The target is the seed plant translation initiation factor isoform 4E: MATEAPIEATEVPPASATETVAKQPHKLERRWTFWFDNQSKPKQGAAWGSSLRKAYTFETVEEFWSLYDQIFKPSKLTANADFHLFKAGIEPKWEDPECASGGKWTVTSSRKANLETMWLETLMALVGEQFDESEEICGVVASVRRSQDKLSLWTKTASNEAIQMSIGRKWKEIIDAEKISYSFHDDSKRERSAKSRYTV

The starting design is a 73-residue minibinder: MRRYYTMLALAIEAYEAAKEAYEKADDEKKEEVKKAIEEIKEKIEEVKKSGKFSWKDYKFFLLMWRFIYRFMQ

Modelled complex:
């Protein structure tokens, strides 16, 4: 066989291909949906107890930052509002089939700055698929209230303690929390103050 | 694992986007973008050498994306 290597000059990426790659949106691993829920008491209307609104579905890094910068601002954190990021196709409701047997890890905060920090850290971890048990993730909910804010990471299989503990340890590290607790959605349906099933 | 490759691909894309942002940046902003390019490159080489891609490394790249995105508009 000839030992003289062909001289490269055969394939240089065309400028248009490089330009296309540089201009192409940078895809995330999956699609996500932002939801917003203004829980200010709506006027009487049984069908309209739900103020939950699907805001946007996205799948790129560029869209993620554009939406985050637009949606979650201090001026929009007046009171009694929920912000959600859920996998596309999963509604942020316990009635959703993917959530029905699930639960959530919850952390509380008395300061808005802490909530915003933990919210962004969690969003980045979700869109970056930082949880090994990625199929178990439903989404995250930031709940803004006058007295105390909450951040909750929703998962699918509440009774699988090993999986939930693995997720909880990772999430605790991500948000730099001292303590988080896990509750089952089923317990919340039966009791207003559902007890913690797991803690890390 | 699969997550490692996804993250490394995102990091390489950030590096390429930063180089493009440099070409488009105003003279005033070129130094900031140049610093970002060097930081991204150094971090990529560190990750390739170690074979590990920590949460802090991922966060660094995603935040750098936010920074350079403004120059690509």
């Amino acid at each position: 066989m000839a030992t003289e290597a062909p001289i490269e000059a055969t394939e240089v990426p065309p400028a248009s291909a490089t330009e296309t790659v540089a201009k192409q949106p940078h895809k995330l691993e999956r699609r996500w949906t932002f939801w917003f829920d203004n829980q200010s008491k709506p006027k009487q209307g049984a069908a309209w107890g739900s103020s939950l609104r699907k805001a946007y579905t996205f799948e790129t890094v560029e869209e993620f930052w554009s939406l985050y910068d637009q949606i979650f601002k201090p001026s929009k954190l007046t009171a009694n509002a929920d912000f959600h990021l859920f996998k596309a196709g999963i509604e942020p409701k316990w009635e959703d089939p993917e959530c029905a047997s699930g639960g959530k890890w919850t952390v509380t905060s008395s300061r808005k700055a802490n909530l915003e920090t933990m919210w962004l850290e969690t969003l980045m971890a979700l869109v970056g698929e930082q949880f090994d048990e990625s199929e178990e993730i439903c989404g995250v909910v930031a709940s803004v209230r006058r007295s105390q804010d909450k951040l909750s990471l929703w998962t699918k299989t509440a009774s699988n303690e090993a999986i939930q503990m693995s997720i909880g340890r990772k999430w605790k590290e991500i948000i730099d929390a001292e303590k988080i607790s896990y509750s089952f959605h089923d317990d919340s349906k039966r009791e207003r103050s559902a007890k913690s099933r797991y803690t890390v | 694992m699969r997550r490692y490759y996804t993250m490394l691909a995102l990091a390489i894309e950030a590096y390429e986007a930063a180089k493009e942002a440099y070409e488009k940046a105003d003279d005033e902003k070129k130094e900031e973008v140049k610093k970002a390019i060097e930081e991204i490159k150094e971090k990529i080489e560190e990750v390739k050498k170690s074979g590990k891609f920590s949460w802090k490394d991922y966060k660094f790249f995603l935040l750098m994306w936010r920074f350079i995105y403004r120059f690509m508009q």

The site combines a helical surface of the target, including Val61, Trp65, Asp69, Glu121 and Met124, with loops bearing His26, Glu29 and the stretch from Glu129 to Asp132. The binder faces it with helices 1 and 3. All structures here are computer models, and every binding effect is predicted from them rather than measured.

Each step makes one substitution in the reference, the best design so far, and only an improvement is carried forward.

Step 1. After K59I in helix 3, how well is the binder expected to bind?

Result: Probably far less well. Binder Lys59 lies against target Glu121 and Met124 and forms a salt bridge with the glutamate. Isoleucine is shorter, branched and uncharged, so losing that pairing is a plausible cause, though the variant has no reliable pose to inspect.

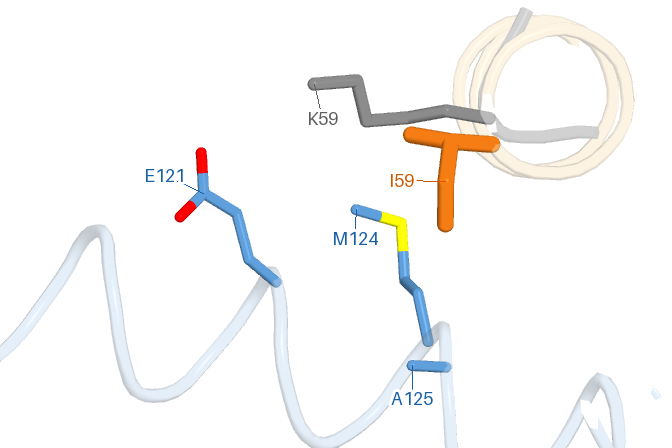
K59I beside target Glu121, Met124 and Ala125, with the old side chain gray, the new one orange and target residues blue. Dashes in these pictures mark polar contacts in a single prediction; some don't hold up in repeat predictions, and the text doesn't count them.

Step 2. Is predicted binding worse or better with E20I in helix 1?

Result: Neither; it is about the same. Binder Glu20 only grazes target Lys23, while isoleucine rests on target Thr18. Binder Arg2 also gains a salt bridge to target Glu29, but these peripheral changes bring no clear benefit.

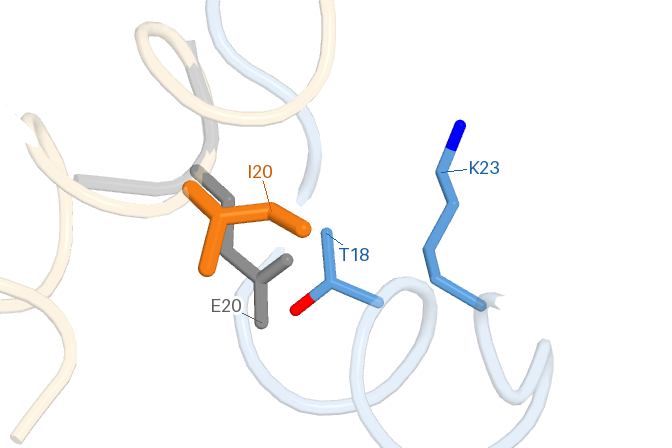
E20I with target Thr18 and Lys23, the old binder overlaid on the new pose.

Step 3. Would the R66A variant, altered in helix 3, be predicted to bind more weakly or more strongly than the reference?

Result: Much more weakly, most likely. Binder Arg66 leans on target Trp65 and pairs with target Asp69. Alanine has neither the reach nor a polar tip, which may explain why no dependable pose emerges.

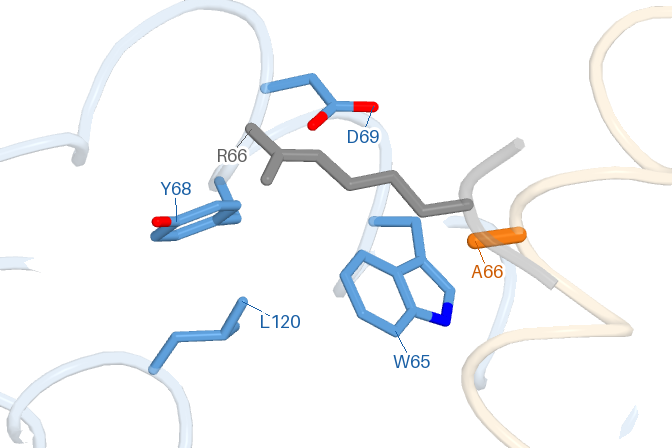
R66A with target Trp65, Tyr68, Asp69 and Leu120.

Step 4. After Y69K, near the end of helix 3, how well is the binder predicted to bind?

Result: Probably about as well as before. Binder Tyr69 touches target Glu62, whereas lysine finds no lasting partner despite that nearby acid. Binder Arg2 picks up contact with target Glu29. The tyrosine ring appears to contribute little.

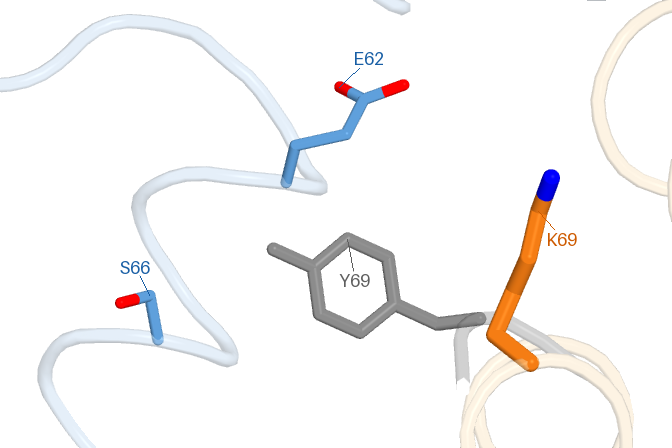
Y69K with target Glu62 and Ser66.

Step 5. Is modelled binding worse or better with L62M in helix 3?

Result: Predicted to be far better, and this becomes the reference. Binder Leu62 sits among target Val61, Trp65 and Met124. Methionine keeps these neighbours and also reaches target Phe64, suggesting that its longer, flexible chain fills the hydrophobic hollow more fully. The backbone hydrogen bond to target Trp65 drops out of this model, as does binder Leu63's contact with that residue, while binder Arg70 gains a salt bridge to target Asp69.

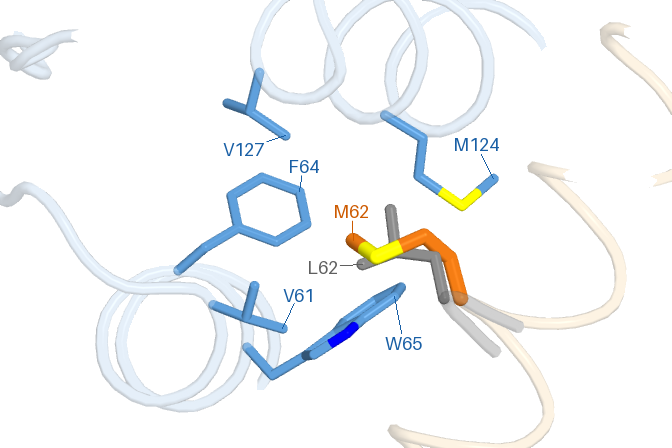
L62M with target Val61, Phe64, Trp65, Met124 and Val127.

Step 6. Would the L63R variant, altered in helix 3, be expected to bind more weakly or more strongly?

Result: More weakly, most likely. Binder Leu63 rests against target Met124. Arginine trades that contact for a salt bridge to target Glu121, against which binder Lys59 now also settles. The new charge pair apparently cannot repay the lost nonpolar contact.

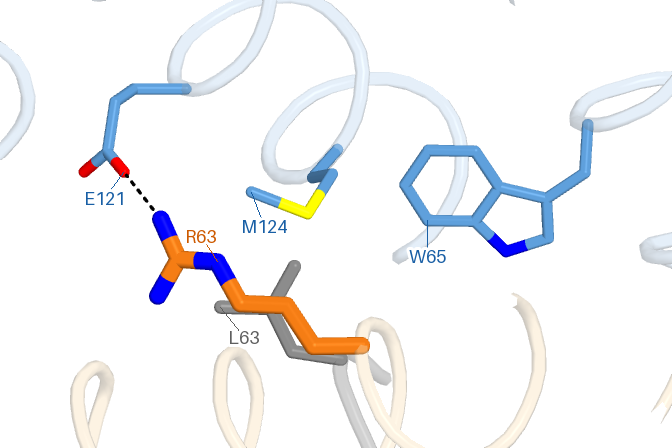
L63R with target Trp65, Glu121 and Met124.

Step 7. After W65F in helix 3, how well is the binder expected to bind?

Result: Probably much as before. The binder's Trp65 lies against target His26 and Val61. Phenylalanine preserves both contacts and touches target Glu62 too, so a smaller aromatic ring seems sufficient.

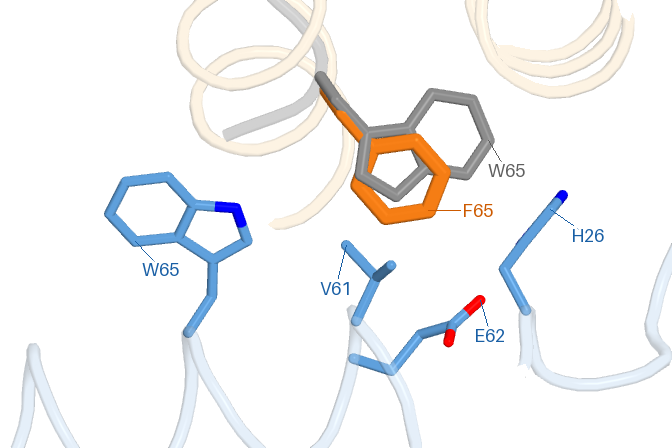
W65F with target His26, Val61, Glu62 and Trp65.

Step 8. Is computed binding worse or better with R66Q?

Result: Neither; the prediction is essentially unchanged. In the reference, binder Arg66 contacts target Trp65 and Tyr68 and pairs with Asp69, but sits near the target's positive Lys73. Glutamine loses Tyr68, keeps Trp65 and hydrogen-bonds to Asp69. It avoids the like charge, although binder Arg70 now approaches that lysine. Taken with R66A, this suggests that reach and a polar tip matter more than charge.

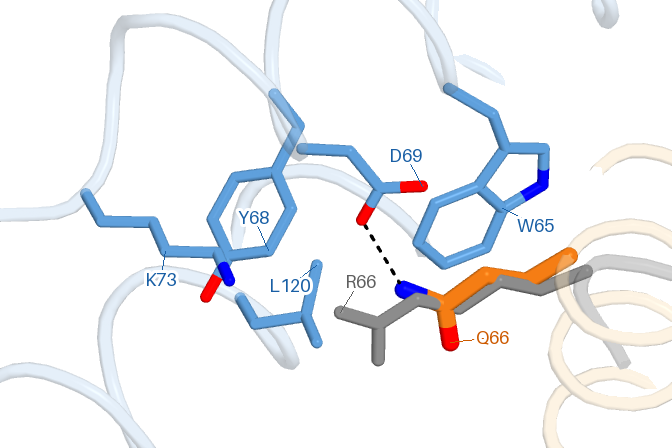
R66Q with target Trp65, Tyr68, Asp69 and Lys73.

Step 9. Would the Y58A variant, altered in helix 3, be predicted to bind more weakly or more strongly?

Result: More weakly, in all likelihood. Binder Tyr58 covers target Met124, Gly128 and Gln130, hydrogen-bonding to the backbone of the first two. Alanine retains only Gln130. The pose shifts, and binder Arg3 moves its backbone hydrogen bond from target Glu129 to Gln130. Tyrosine's ring and hydroxyl probably help fix the binder's position.

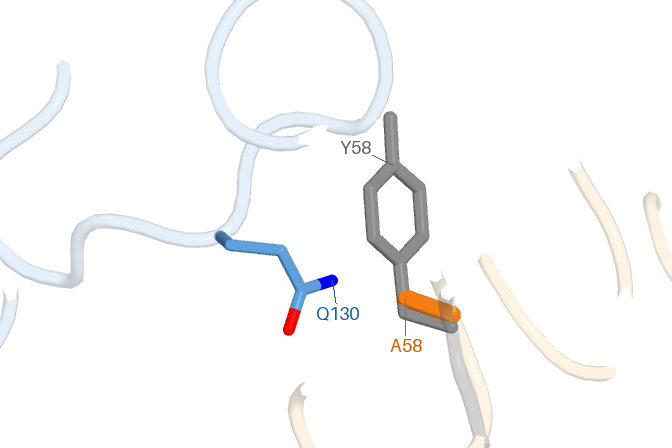
Y58A with target Gln130, the old binder overlaid on the new pose.

Step 10. After L63M, how well is the binder predicted to bind?

Result: Probably about equally well. Like leucine, methionine meets target Met124, and it adds target Trp65. Staying nonpolar seems to preserve what this position offers, while the extra reach earns nothing evident.

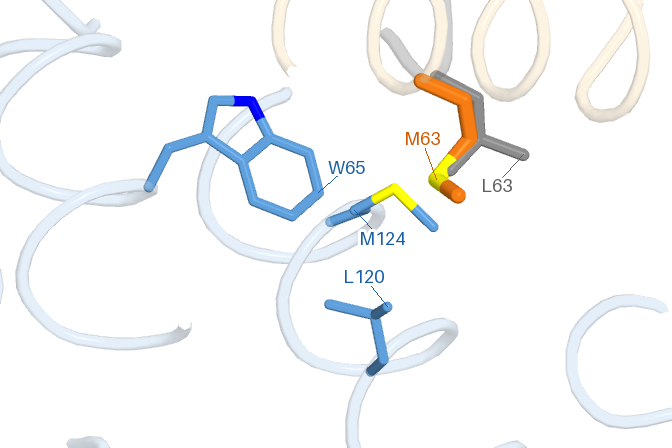
L63M with target Trp65, Leu120 and Met124.

Step 11. Is predicted binding worse or better with T6R in helix 1?

Result: Better, so T6R joins L62M in the reference. Binder Thr6 has no consistent target contact. Arginine is long enough to form a salt bridge with target Glu29, and likely helps by adding an attachment without sacrificing an existing one.

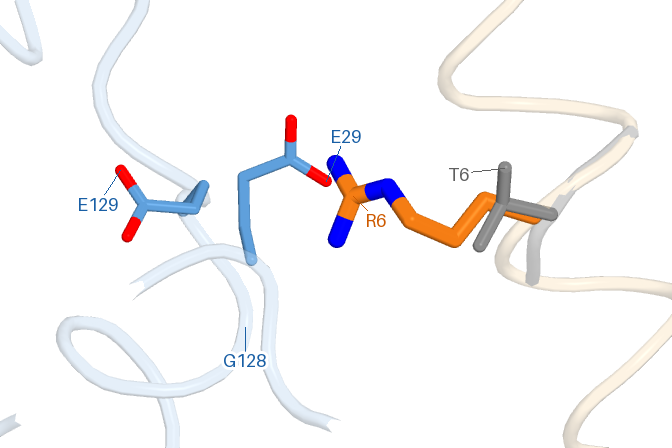
T6R with target Glu29, Gly128 and Glu129.

Step 12. Would the Y69L variant be expected to bind more weakly or more strongly?

Result: More strongly, most likely, and the reference takes on Y69L. Binder Tyr69, by now resting on target Ser66, gives way to a leucine that nestles against target Glu62 and Trp65. The binder's own Trp65 loses contact with that glutamate. A compact nonpolar group may fit beside the target's indole ring better than tyrosine or lysine does.

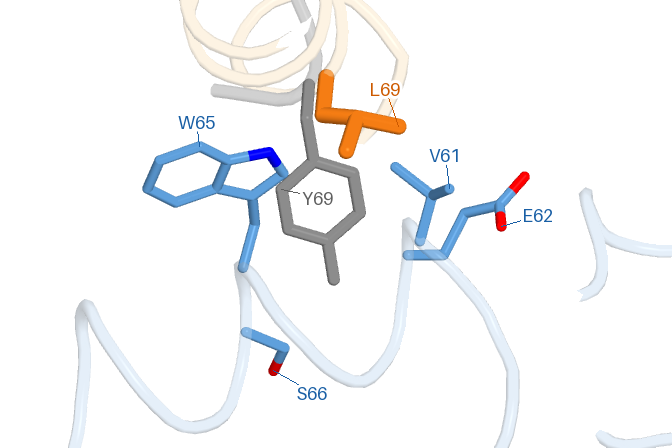
Y69L with target Val61, Glu62, Trp65 and Ser66.

Step 13. After K24E in helix 1, how well is the binder expected to bind?

Result: Probably just as before. Neither lysine nor glutamate engages the target consistently, which likely explains why reversing the charge goes unnoticed.

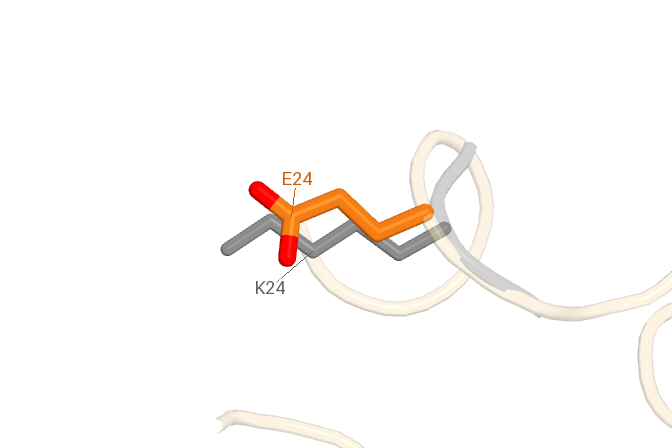
K24E, with no target residue near enough to draw.

Step 14. Is modelled binding worse or better with L63I?

Result: Neither; it hardly moves. Binder Leu63 touches target Trp65 and Met124 in this reference, and isoleucine keeps only Met124. All three nonpolar residues tried here share that methionine contact, which arginine lacks, so it appears to be the one that counts.

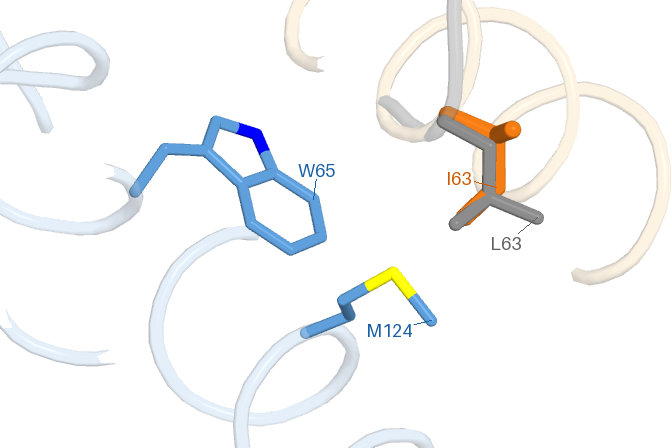
L63I with target Trp65 and Met124.

Step 15. Would the R2K variant, altered at the start of helix 1, be predicted to bind more weakly or more strongly?

Result: Probably neither. Binder Arg2 has no persistent target partner in this reference, and lysine keeps the charge without finding one.

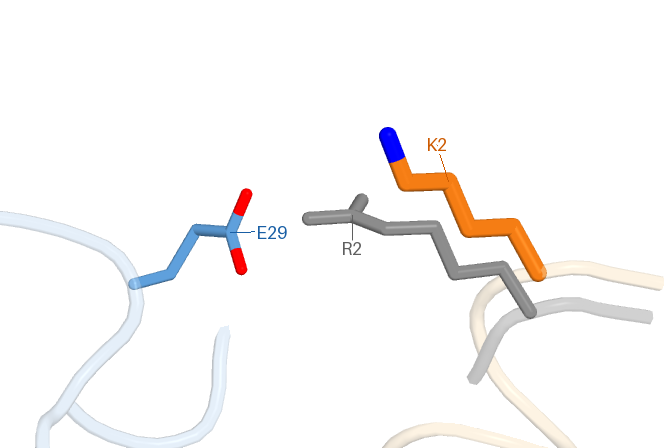
R2K with target Glu29.

Step 16. After M62R, how well is the binder predicted to bind?

Result: Probably far less well. Binder Met62 fits against target Val61, Phe64 and Trp65, with a backbone hydrogen bond to the tryptophan in this model. Arginine yields no trustworthy pose. The likely reason is the cost of burying a charge where nonpolar leucine and methionine both fit.

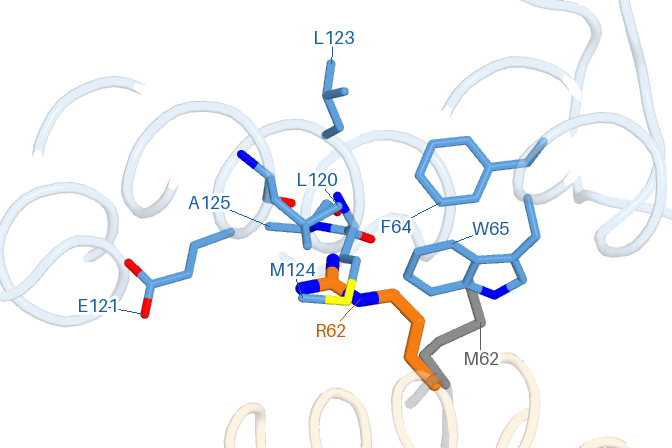
M62R overlaid on the earlier pose, with target residues including Phe64, Trp65, Leu120 and Met124.

Step 17. Is computed binding worse or better with S54G, in the loop before helix 3?

Result: Neither; the prediction holds steady. Serine and glycine both merely brush target Gln130, so the hydroxyl seems dispensable.

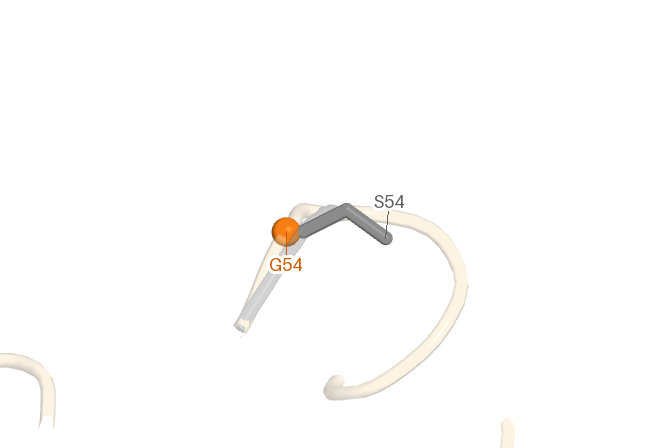
S54G, with no target residue near enough to draw.

The best design overall carries T6R, L62M and Y69L, and is predicted to bind far better than the start: MRRYYRMLALAIEAYEAAKEAYEKADDEKKEEVKKAIEEIKEKIEEVKKSGKFSWKDYKFFMLMWRFILRFMQ

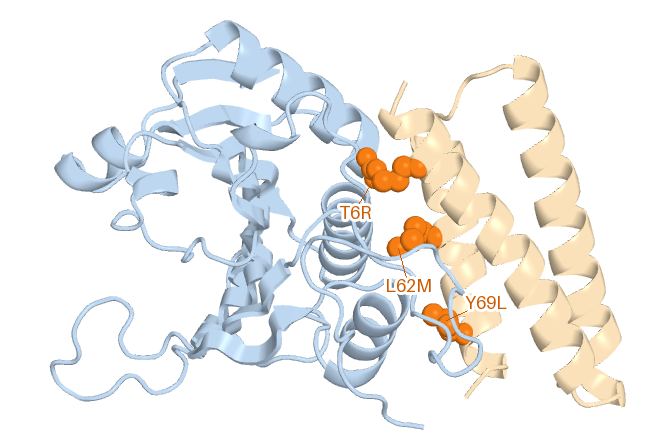
The final complex, with the target pale blue, the binder pale orange and the side chains that differ from the start as orange spheres.

The predictions favor a nonpolar core on binder helix 3. Methionine suits position 62, where it reaches target Phe64, and leucine suits 69, beside target Trp65. Position 63 accepts leucine, isoleucine or methionine against target Met124, and 65 accepts tryptophan or phenylalanine. Tyrosine at 58 supplies both surface contact and hydrogen bonds to the target backbone. Binder Trp55 also lies broadly across target Glu121, Met124, Ala125, Gln130 and Ile174, though it is never varied.

Around that core, the models prefer long polar side chains facing the target's acids: lysine at 59 for Glu121, arginine or glutamine at 66 for Asp69, and arginine at 6 for Glu29. Binder positions 2, 20, 24 and 54 tolerate the substitutions tried. The predictions argue against arginine at 62 or 63, even when it gains a salt bridge, against trimming 58 or 66 to alanine, and against replacing the lysine at 59 with a nonpolar residue such as isoleucine.